# Tuning a minibinder against a RelE family toxin

The target is a bacterial RelE family protein, the toxin component of a toxin-antitoxin system. Its binding site is mostly helical, with a small contribution from strand residues, and mixes hydrophobic side chains with charged ones.

Target sequence: MHVIFYETENGTAPAKDFIFSLDPKLKAKVLYVIDKLESRGSNLRLPDSKELSDGIFELRAISGNNIARVLYFFIVGNTAVLTNGFIKKTRKTPPNQILLAKKYRDDYKRRNPV

Starting minibinder, 77 residues: MSVLERIEKRLNEAVEELGKGKFRNEQLIIDNLKWIASQEIKAAGLENSPEFKELSKEARKLIRKALKKIKEKRKKQ

Predicted starting complex, target first:
Amino acid sequence: MHVIFYETENGTAPAKDFIFSLDPKLKAKVLYVIDKLESRGSNLRLPDSKELSDGIFELRAISGNNIARVLYFFIVGNTAVLTNGFIKKTRKTPPNQILLAKKYRDDYKRRNPV
Amino acid sequence: MSVLERIEKRLNEAVEELGKGKFRNEQLIIDNLKWIASQEIKAAGLENSPEFKELSKEARKLIRKALKKIKEKRKKQ
Repeated sequence: MHVIFYETENGTAPAKDFIFSLDPKLKAKVLYVIDKLESRGSNLRLPDSKELSDGIFELRAISGNNIARVLYFFIVGNTAVLTNGFIKKTRKTPPNQILLAKKYRDDYKRRNPV
Repeated sequence: MSVLERIEKRLNEAVEELGKGKFRNEQLIIDNLKWIASQEIKAAGLENSPEFKELSKEARKLIRKALKKIKEKRKKQ
């Protein structure tokens, strides 16, 4: 599976910037889970991935007490698009992060029609 | 600590963590190492300075060295 980073019209890559700014240990864990997504595609399951809502999925990485989540969606052409990431501070994924991922998905599909 | 010393320190930390595992996507590793250097130059306020060209040249040398170390650590595992 191909994994790409969503970019806004201005060239900002929210998920990429989040991942690359993480402390080295947590960043490495996220990069390993991305590598698994590239290998397993839609077959990636817990504990590494979970479906959240309406075709939004989350990659899951942990290093000690630090928990990172990276949201993504699938498109045609065997591709996953990483939209945004956050440090998990509560048991549930914050609804505003899911809404943000859906907003980014809508922007992506609008600018990249099938 | 100079900007180049901070870059080298952060690249060495990346070598330790990324050298522990097997990554299939080497371009993602390269992009991460480049991002570290760019971020430190930007944080130092030097991306628009007269020194930027020379700093970038030296940073690229450090990135190549770090990537080589990651690949060597992966071969030993």

On the target, Phe5, Phe20, Ala28, Leu31 and Tyr32 offer nonpolar surface, Lys27 brings positive charge, and Asp35, Glu38 and Ser39 form an acidic, polar patch. The binder meets them with its first two helices and the connecting loop.

All structures and binding outcomes here are computed predictions, with no measured affinities behind them. Every mutation is in the binder, and each variant is compared with its parent, the best design so far.

## Leucine in place of Arg24, lysine in place of Trp35 and Arg60

What happens when the loop, helix 2 and helix 3 change together?

Result: Computed binding goes down sharply, and no reliable pose emerges. In the parent, Arg24 forms a salt bridge with target Asp35, Trp35 covers target Phe20 and Ser21, and Arg60 has no steady contact. The first two positions are the likelier culprits.

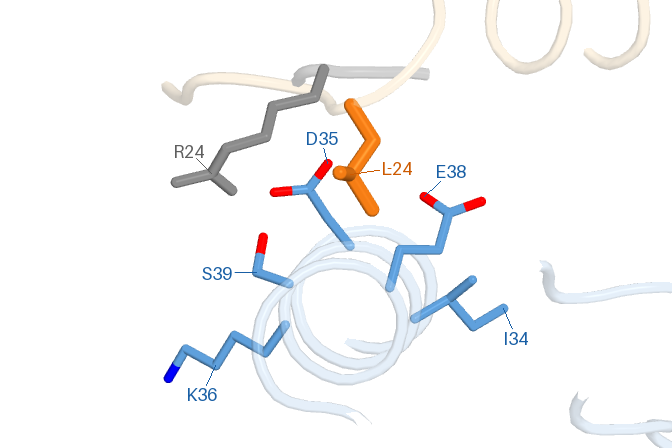
Leucine (orange) in place of Arg24 (gray), overlaid on the parent's pose, with target Asp35, Glu38 and Ser39 in blue. Only one of the repeated predictions is pictured each time, with dashes for its possible hydrogen bonds; the description keeps to bonds found in a majority of the models.

## Isoleucine in place of Phe23, glycine in place of Asn25, leucine in place of Asp31

How does the binder fare with these loop and helix 2 mutations?

Result: It is predicted to bind far more weakly. The parent's Phe23 rests on target Leu31 and Tyr32, Asn25 hydrogen-bonds to target Glu38, and Asp31 lies against target Phe20. The variant cannot be placed with confidence, and the blame cannot be divided.

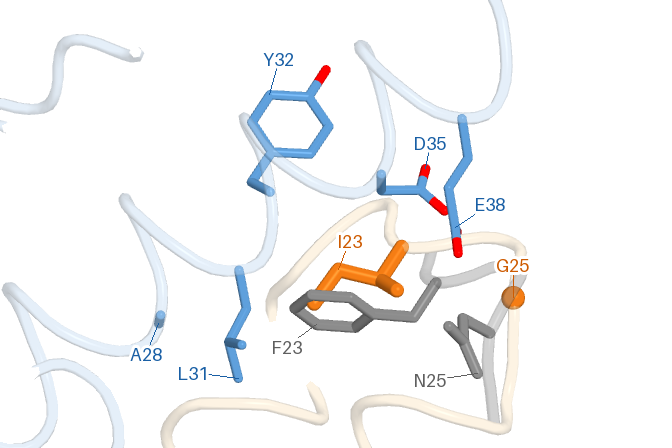
Isoleucine in place of Phe23 and glycine in place of Asn25, with target Leu31, Tyr32 and Glu38.

## Aspartate in place of Glu17, phenylalanine in place of Leu28

What if a helix 1 acid shortens while a hydrophobic helix 2 residue grows?

Result: The predicted effect is strongly negative, leaving no dependable pose. Glu17 originally touches target Pro24 and Lys25, while Leu28 nestles among target Phe5, Phe20 and Leu31. A rigid ring may crowd that cluster, though the shorter acid could also matter.

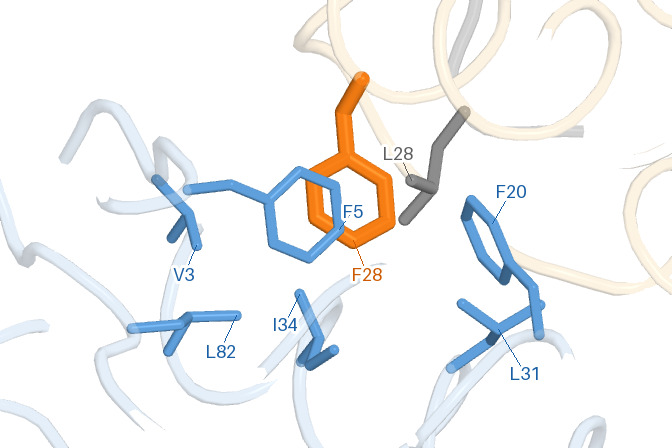
Phenylalanine in place of Leu28, with target Phe5, Phe20, Leu31 and Ile34.

## Tryptophan in place of Asn32

What does a large aromatic side chain do at this helix 2 position?

Result: It is predicted to be very harmful. Tryptophan still touches target Phe20 and Lys27 but loses asparagine's hydrogen bond to the lysine. Contacts with target Lys25, Ala28 and Tyr32 also vanish elsewhere, suggesting that the bulk shifts the binder.

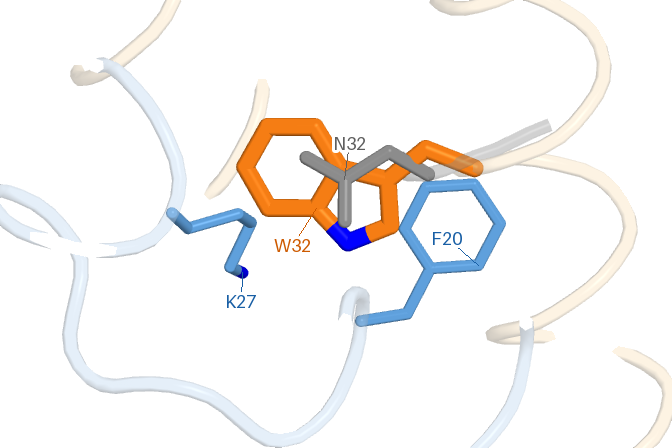
Tryptophan in place of Asn32, with target Phe20 and Lys27.

## Tyrosine in place of Glu17, lysine in place of Trp35

What if helix 1 gains an aromatic residue and helix 2 loses one?

Result: Computed binding goes far down, with no trustworthy pose. The parent uses these positions to touch target Pro24, Lys25, Phe20 and Ser21. Lysine probably covers Phe20 less well than tryptophan's broad ring does, but neither mutation is tested alone.

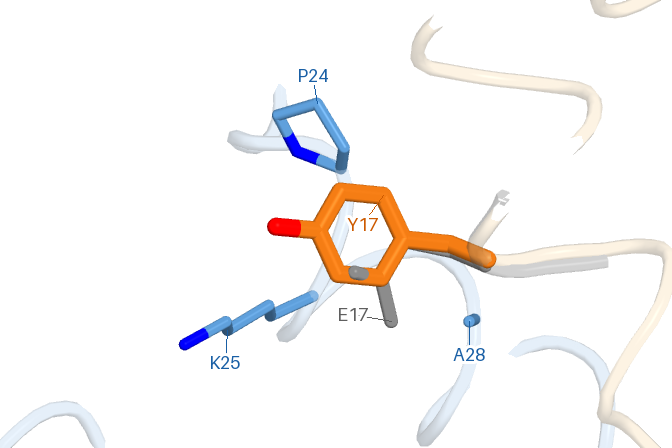
Tyrosine in place of Glu17, with target Pro24, Lys25 and Ala28.

## Isoleucine in place of Gly21 and Asn32

How do branched hydrophobic residues fare in the loop and helix 2?

Result: The pair is predicted to be highly deleterious, and the pose becomes uncertain. The parent's Gly21 backbone hydrogen-bonds to target Tyr32, and its Asn32 to target Lys27. Isoleucine's side chain cannot make the latter bond and might also constrain the loop.

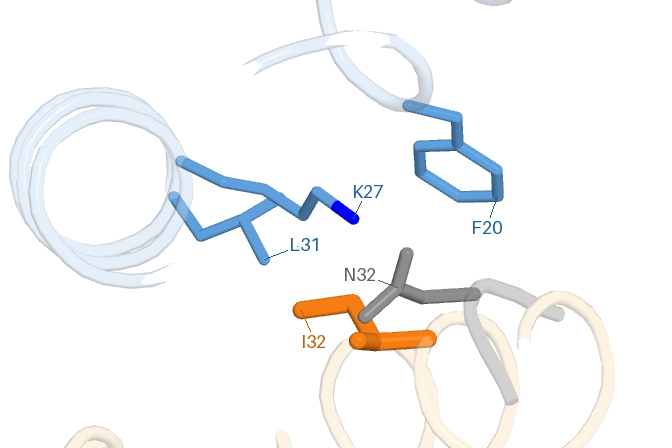
Isoleucine in place of Asn32, with target Phe20, Lys27 and Leu31.

## Isoleucine in place of Arg24

What follows when only this charged loop residue turns hydrophobic?

Result: The variant is predicted to bind more weakly. Arginine's bonds to target Asp35 and Ser39 give way to packing against target Leu31 and Tyr32. Other contacts rearrange, with binder Phe23 leaving Leu31, and the gains apparently do not repay the losses.

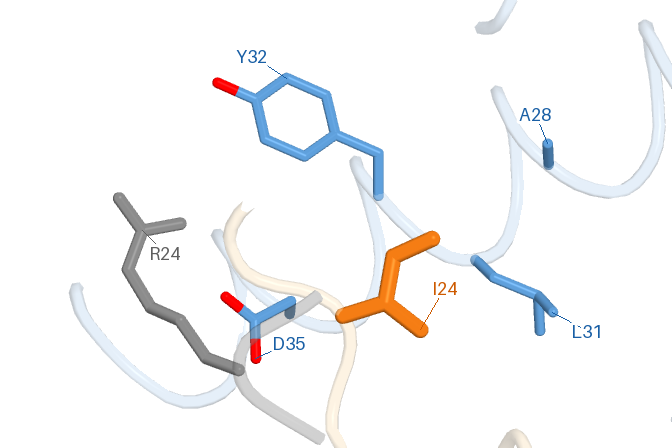
Isoleucine in place of Arg24, with the parent overlaid on the new pose beside target Leu31, Tyr32 and Asp35.

## Histidine in place of Asn32, tyrosine in place of Trp35, lysine in place of Arg60

What is the combined effect of these fairly conservative swaps in helices 2 and 3?

Result: The predicted effect is large and negative. No reliable pose shows what becomes of the parent's contacts with target Phe20, Ser21 and Lys27. The helix 2 positions make those contacts, so they are more plausible causes than position 60.

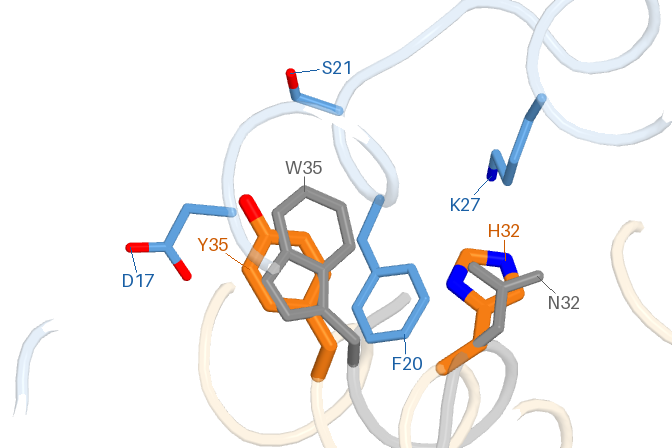
Histidine in place of Asn32 and tyrosine in place of Trp35, with target Phe20, Ser21 and Lys27.

## Lysine in place of Asn25, methionine in place of Trp35

What do long, flexible side chains do in the loop and helix 2?

Result: Together they are predicted to be very harmful. Lysine could in principle pair with target Glu38, asparagine's former partner, but no credible pose supports this. Removing the tryptophan ring from target Phe20 may contribute to the decline.

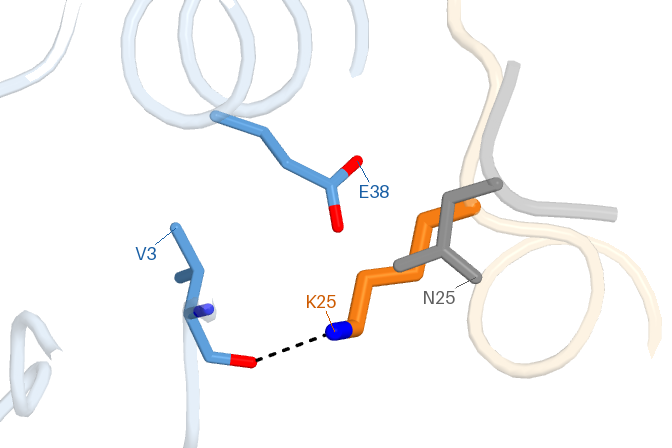
Lysine in place of Asn25, with target Val3 and Glu38.

## Serine in place of Asn32, alanine in place of Lys75

What happens when side chains in helices 2 and 3 shrink?

Result: This variant is predicted to bind more tightly and becomes the parent. Serine keeps asparagine's contact with target Phe20 and hydrogen bond to target Lys27. Binder Leu28 now reaches target Ile34, although Arg24 loses its salt bridge. A smaller polar residue may let the helix settle better, but Ala75, despite having no steady target contact, could contribute.

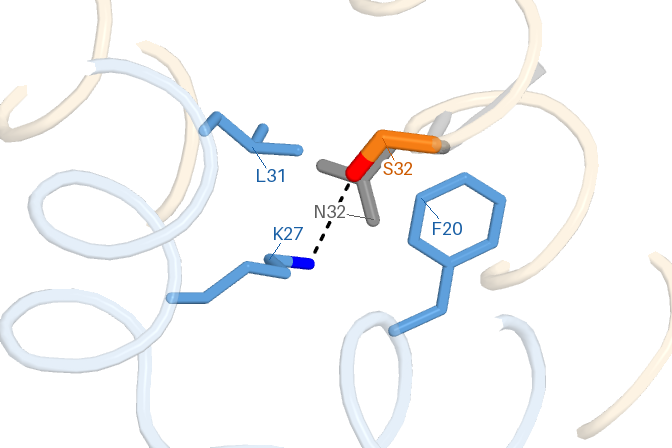
Serine in place of Asn32, with target Phe20, Lys27 and Leu31.

## Tyrosine in place of Glu13, methionine in place of Leu18 and Trp35

How does the new parent respond to mutations across its first two helices?

Result: Computed binding goes down steeply. In the parent, Glu13 meets target Pro24, Leu18 meets target Ala28, and Trp35 meets target Phe20 and Ser21. With all three altered and the pose unresolved, no single cause stands out.

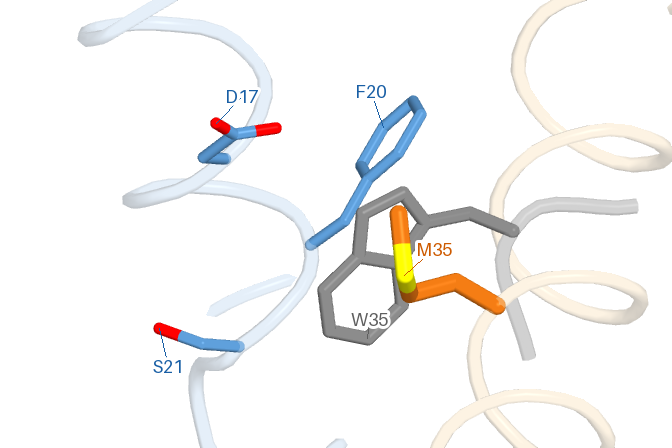
Methionine in place of Trp35, with target Asp17, Phe20 and Ser21.

## Alanine in place of Leu18

What does trimming this helix 1 side chain do?

Result: The mutation is predicted to be strongly deleterious, and the binder no longer finds a convincing pose. Leucine lies against target Ala28. Because that residue is so small, the binder probably has to supply the bulk that fills the space.

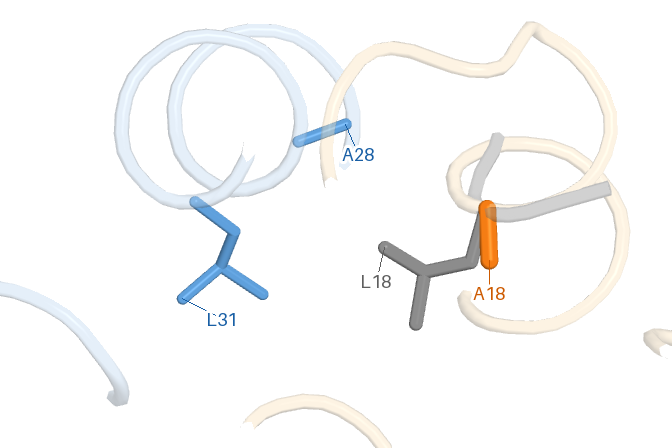
Alanine in place of Leu18, overlaid on the parent's pose, with target Ala28 and Leu31.

## Glutamine in place of Ala14, asparagine in place of Arg24, arginine in place of Gln27

What comes of redistributing polar groups across helix 1, the loop and helix 2?

Result: The predicted effect is positive, and all three mutations carry forward. Unlike alanine, Gln14 reaches target Pro24 and Lys27, hydrogen-bonding to the proline's backbone. Asn24 keeps the bond from its own backbone to target Asp35 but lacks arginine's bond to target Ser39, while Arg27 makes no steady contact. Gln14 is a tempting explanation, though its effect is not isolated.

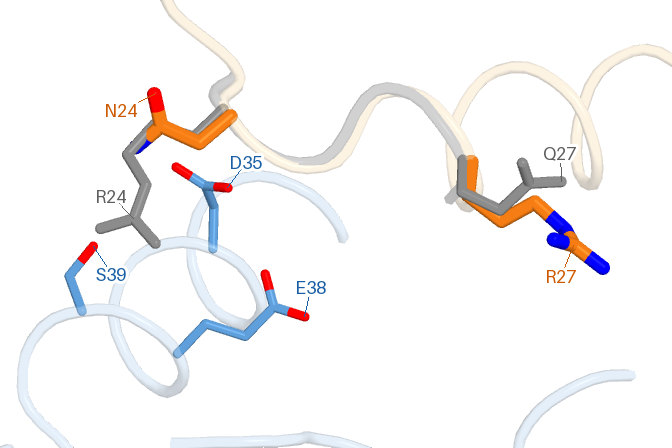
Asparagine in place of Arg24 and arginine in place of Gln27, with target Asp35, Glu38 and Ser39.

## Tyrosine in place of Gly21

What happens when a loop glycine acquires an aromatic ring?

Result: Computed binding goes up, making this the parent. Glycine's backbone bond to target Tyr32 is exchanged for packing against target Ala28, Lys29 and Tyr32, probably burying surface that glycine leaves open. Binder Asn24 and Arg27 gain hydrogen bonds to target Ser39 and the Val3 backbone, respectively, while Asn25 releases target Glu38.

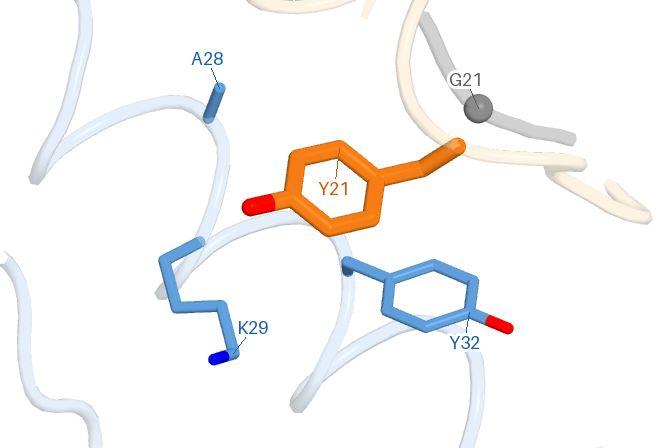
Tyrosine in place of Gly21, with target Ala28, Lys29 and Tyr32.

## Asparagine in place of Phe23

How does a small amide compare with this loop aromatic?

Result: The mutation is predicted to be neutral, and the parent stays. Asparagine gives up packing against target Leu31 and Tyr32 but hydrogen-bonds to the Leu31 backbone. Neighboring loop residues lose bonds to target Asp35 and Ser39 and regain Glu38, so the changes seem to cancel.

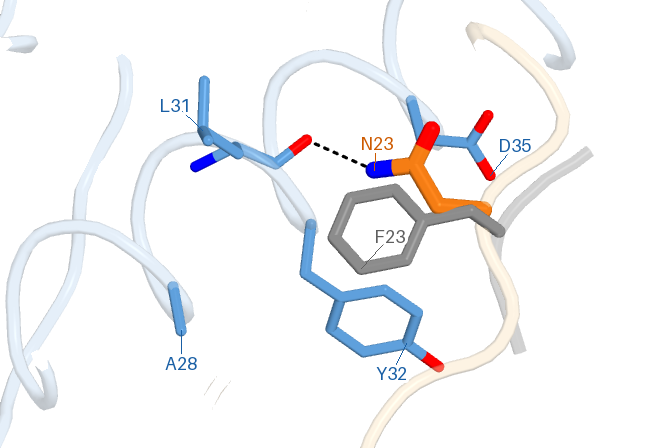
Asparagine in place of Phe23, with target Leu31, Tyr32 and Asp35.

## Tyrosine in place of Ser32

What if this helix 2 hydroxyl sits on a much larger side chain?

Result: The variant is predicted to bind much more weakly. Tyrosine keeps the hydrogen bond to target Lys27 and adds packing against it and target Phe20. However, binder Gln14 loses its bond to target Pro24, and binder Asp31 leaves Phe20. As with tryptophan, bulk here appears to disturb other contacts.

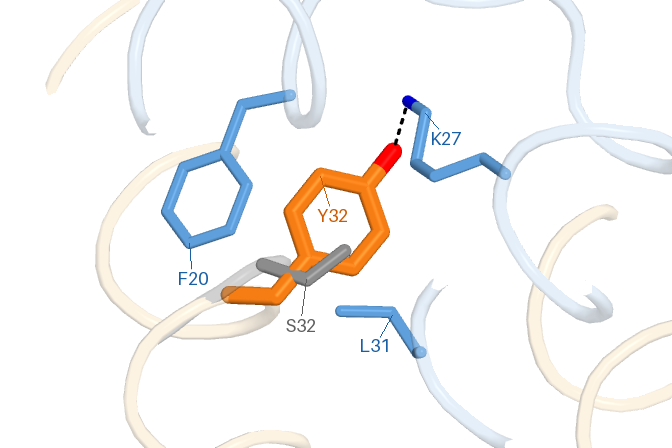
Tyrosine in place of Ser32, with target Phe20, Lys27 and Leu31.

## Tyrosine in place of Glu17, glutamate in place of Ser32

What happens when helix 1 loses an acid and helix 2 gains one?

Result: The combination is predicted to be harmful. Glu32 turns serine's hydrogen bond with target Lys27 into a salt bridge, and Tyr17 leaves target Lys25 and bonds to the backbone of target Pro24 and Ala28. Binder Asn25 switches from target Asp35 to Glu38. These mostly attractive contacts do not explain the decline.

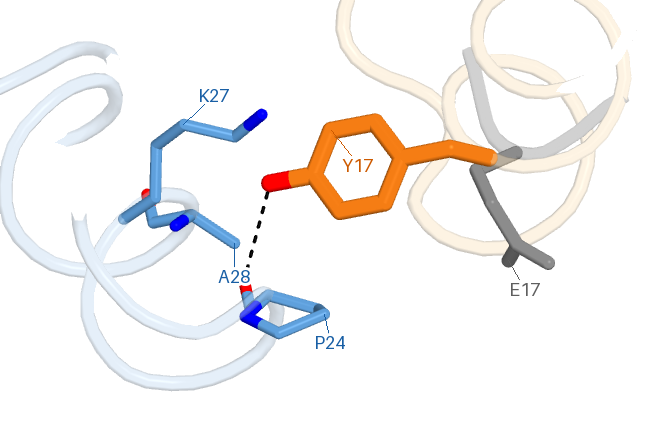
Tyrosine in place of Glu17, with the parent overlaid on the new pose beside target Pro24, Lys27 and Ala28.

## Threonine in place of Gln14, tyrosine in place of Ser32

How does the helix 2 tyrosine behave alongside a shorter helix 1 residue?

Result: Computed binding goes down, though less than with tyrosine alone. Threonine loses glutamine's contacts with target Pro24 and Lys27. The tyrosine again lies against target Phe20 as binder Asp31 leaves it, and binder Arg10 approaches Lys27, where like charges may repel.

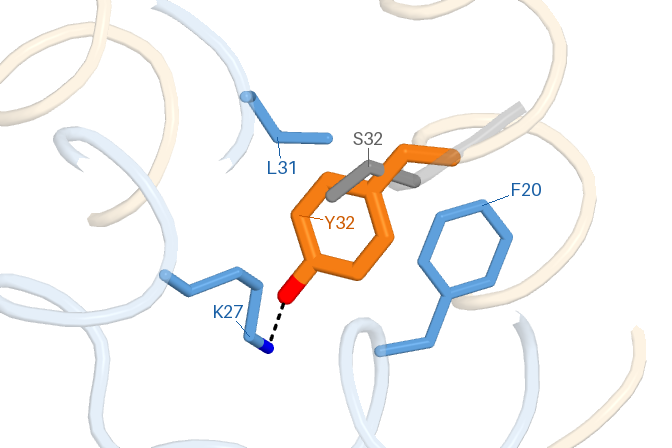
Tyrosine in place of Ser32, with target Phe20, Lys27 and Leu31.

## Tyrosine in place of Phe23

What does adding a hydroxyl to this loop ring do?

Result: It is predicted to be harmless but brings no clear gain, so the parent remains. The ring keeps its contacts with target Leu31, Tyr32 and Asp35 and adds a hydrogen bond to the target Ala28 backbone. Binder Ser32 loses its bond to target Lys27, perhaps offsetting that addition.

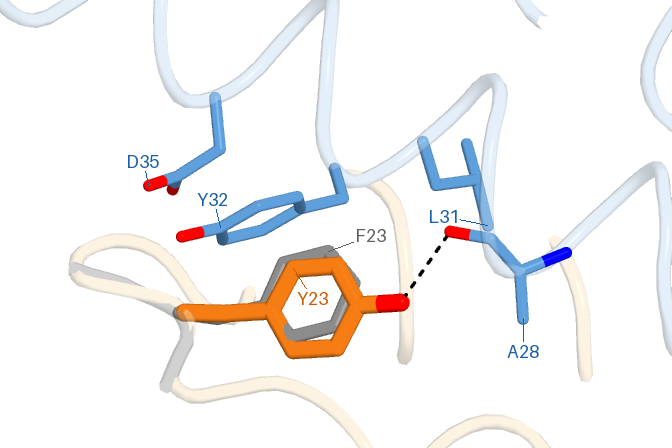
Tyrosine in place of Phe23, with target Ala28, Leu31, Tyr32 and Asp35.

## What this target wants from a binder

The best design overall carries Gln14, Tyr21, Asn24, Arg27, Ser32 and Ala75. It is predicted to bind far more tightly than the starting design, with a confidently modelled interface.

Final sequence: MSVLERIEKRLNEQVEELGKYKFNNERLIIDSLKWIASQEIKAAGLENSPEFKELSKEARKLIRKALKKIKEKRAKQ

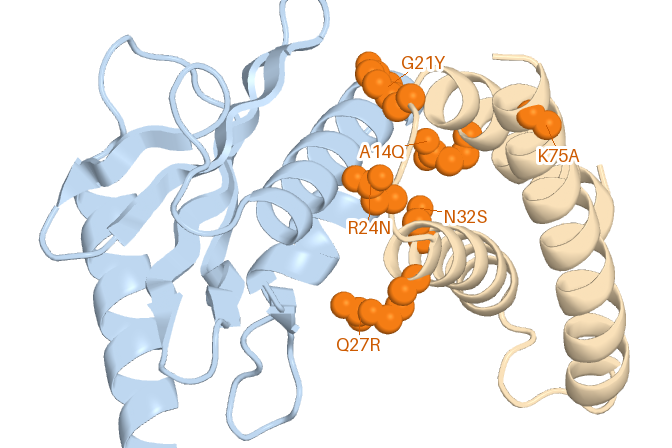
The final complex, with the target pale blue, the binder pale orange and side chains that differ from the start as orange spheres.

The predictions favor substantial hydrophobic side chains over the target's nonpolar surface. Binder Leu18 covers target Ala28, and Tyr21 spans target Ala28, Lys29 and Tyr32, both choices supported by single mutations. Binder Leu28 sits against target Phe5, Leu31 and Ile34, and Trp35 against target Phe20 and Ser21. Every variant replacing either is predicted to bind far more weakly, although each also carries other mutations.

Around this core, the favored design uses polar side chains. Gln14 bonds to the target Pro24 backbone, Asn24 to target Asp35 and Ser39, and Arg27 forms a salt bridge with target Glu38, though these three are only introduced together. Binder position 32 appears best kept small and polar beside target Lys27. Position 23 is more permissive, with similar computed binding for phenylalanine, tyrosine and asparagine.

The predictions argue against large rings at binder position 32, alanine at position 18 and hydrophobic residues at position 24. They also favor judging the whole interface, since a side chain that gains contacts of its own can cost its neighbors theirs.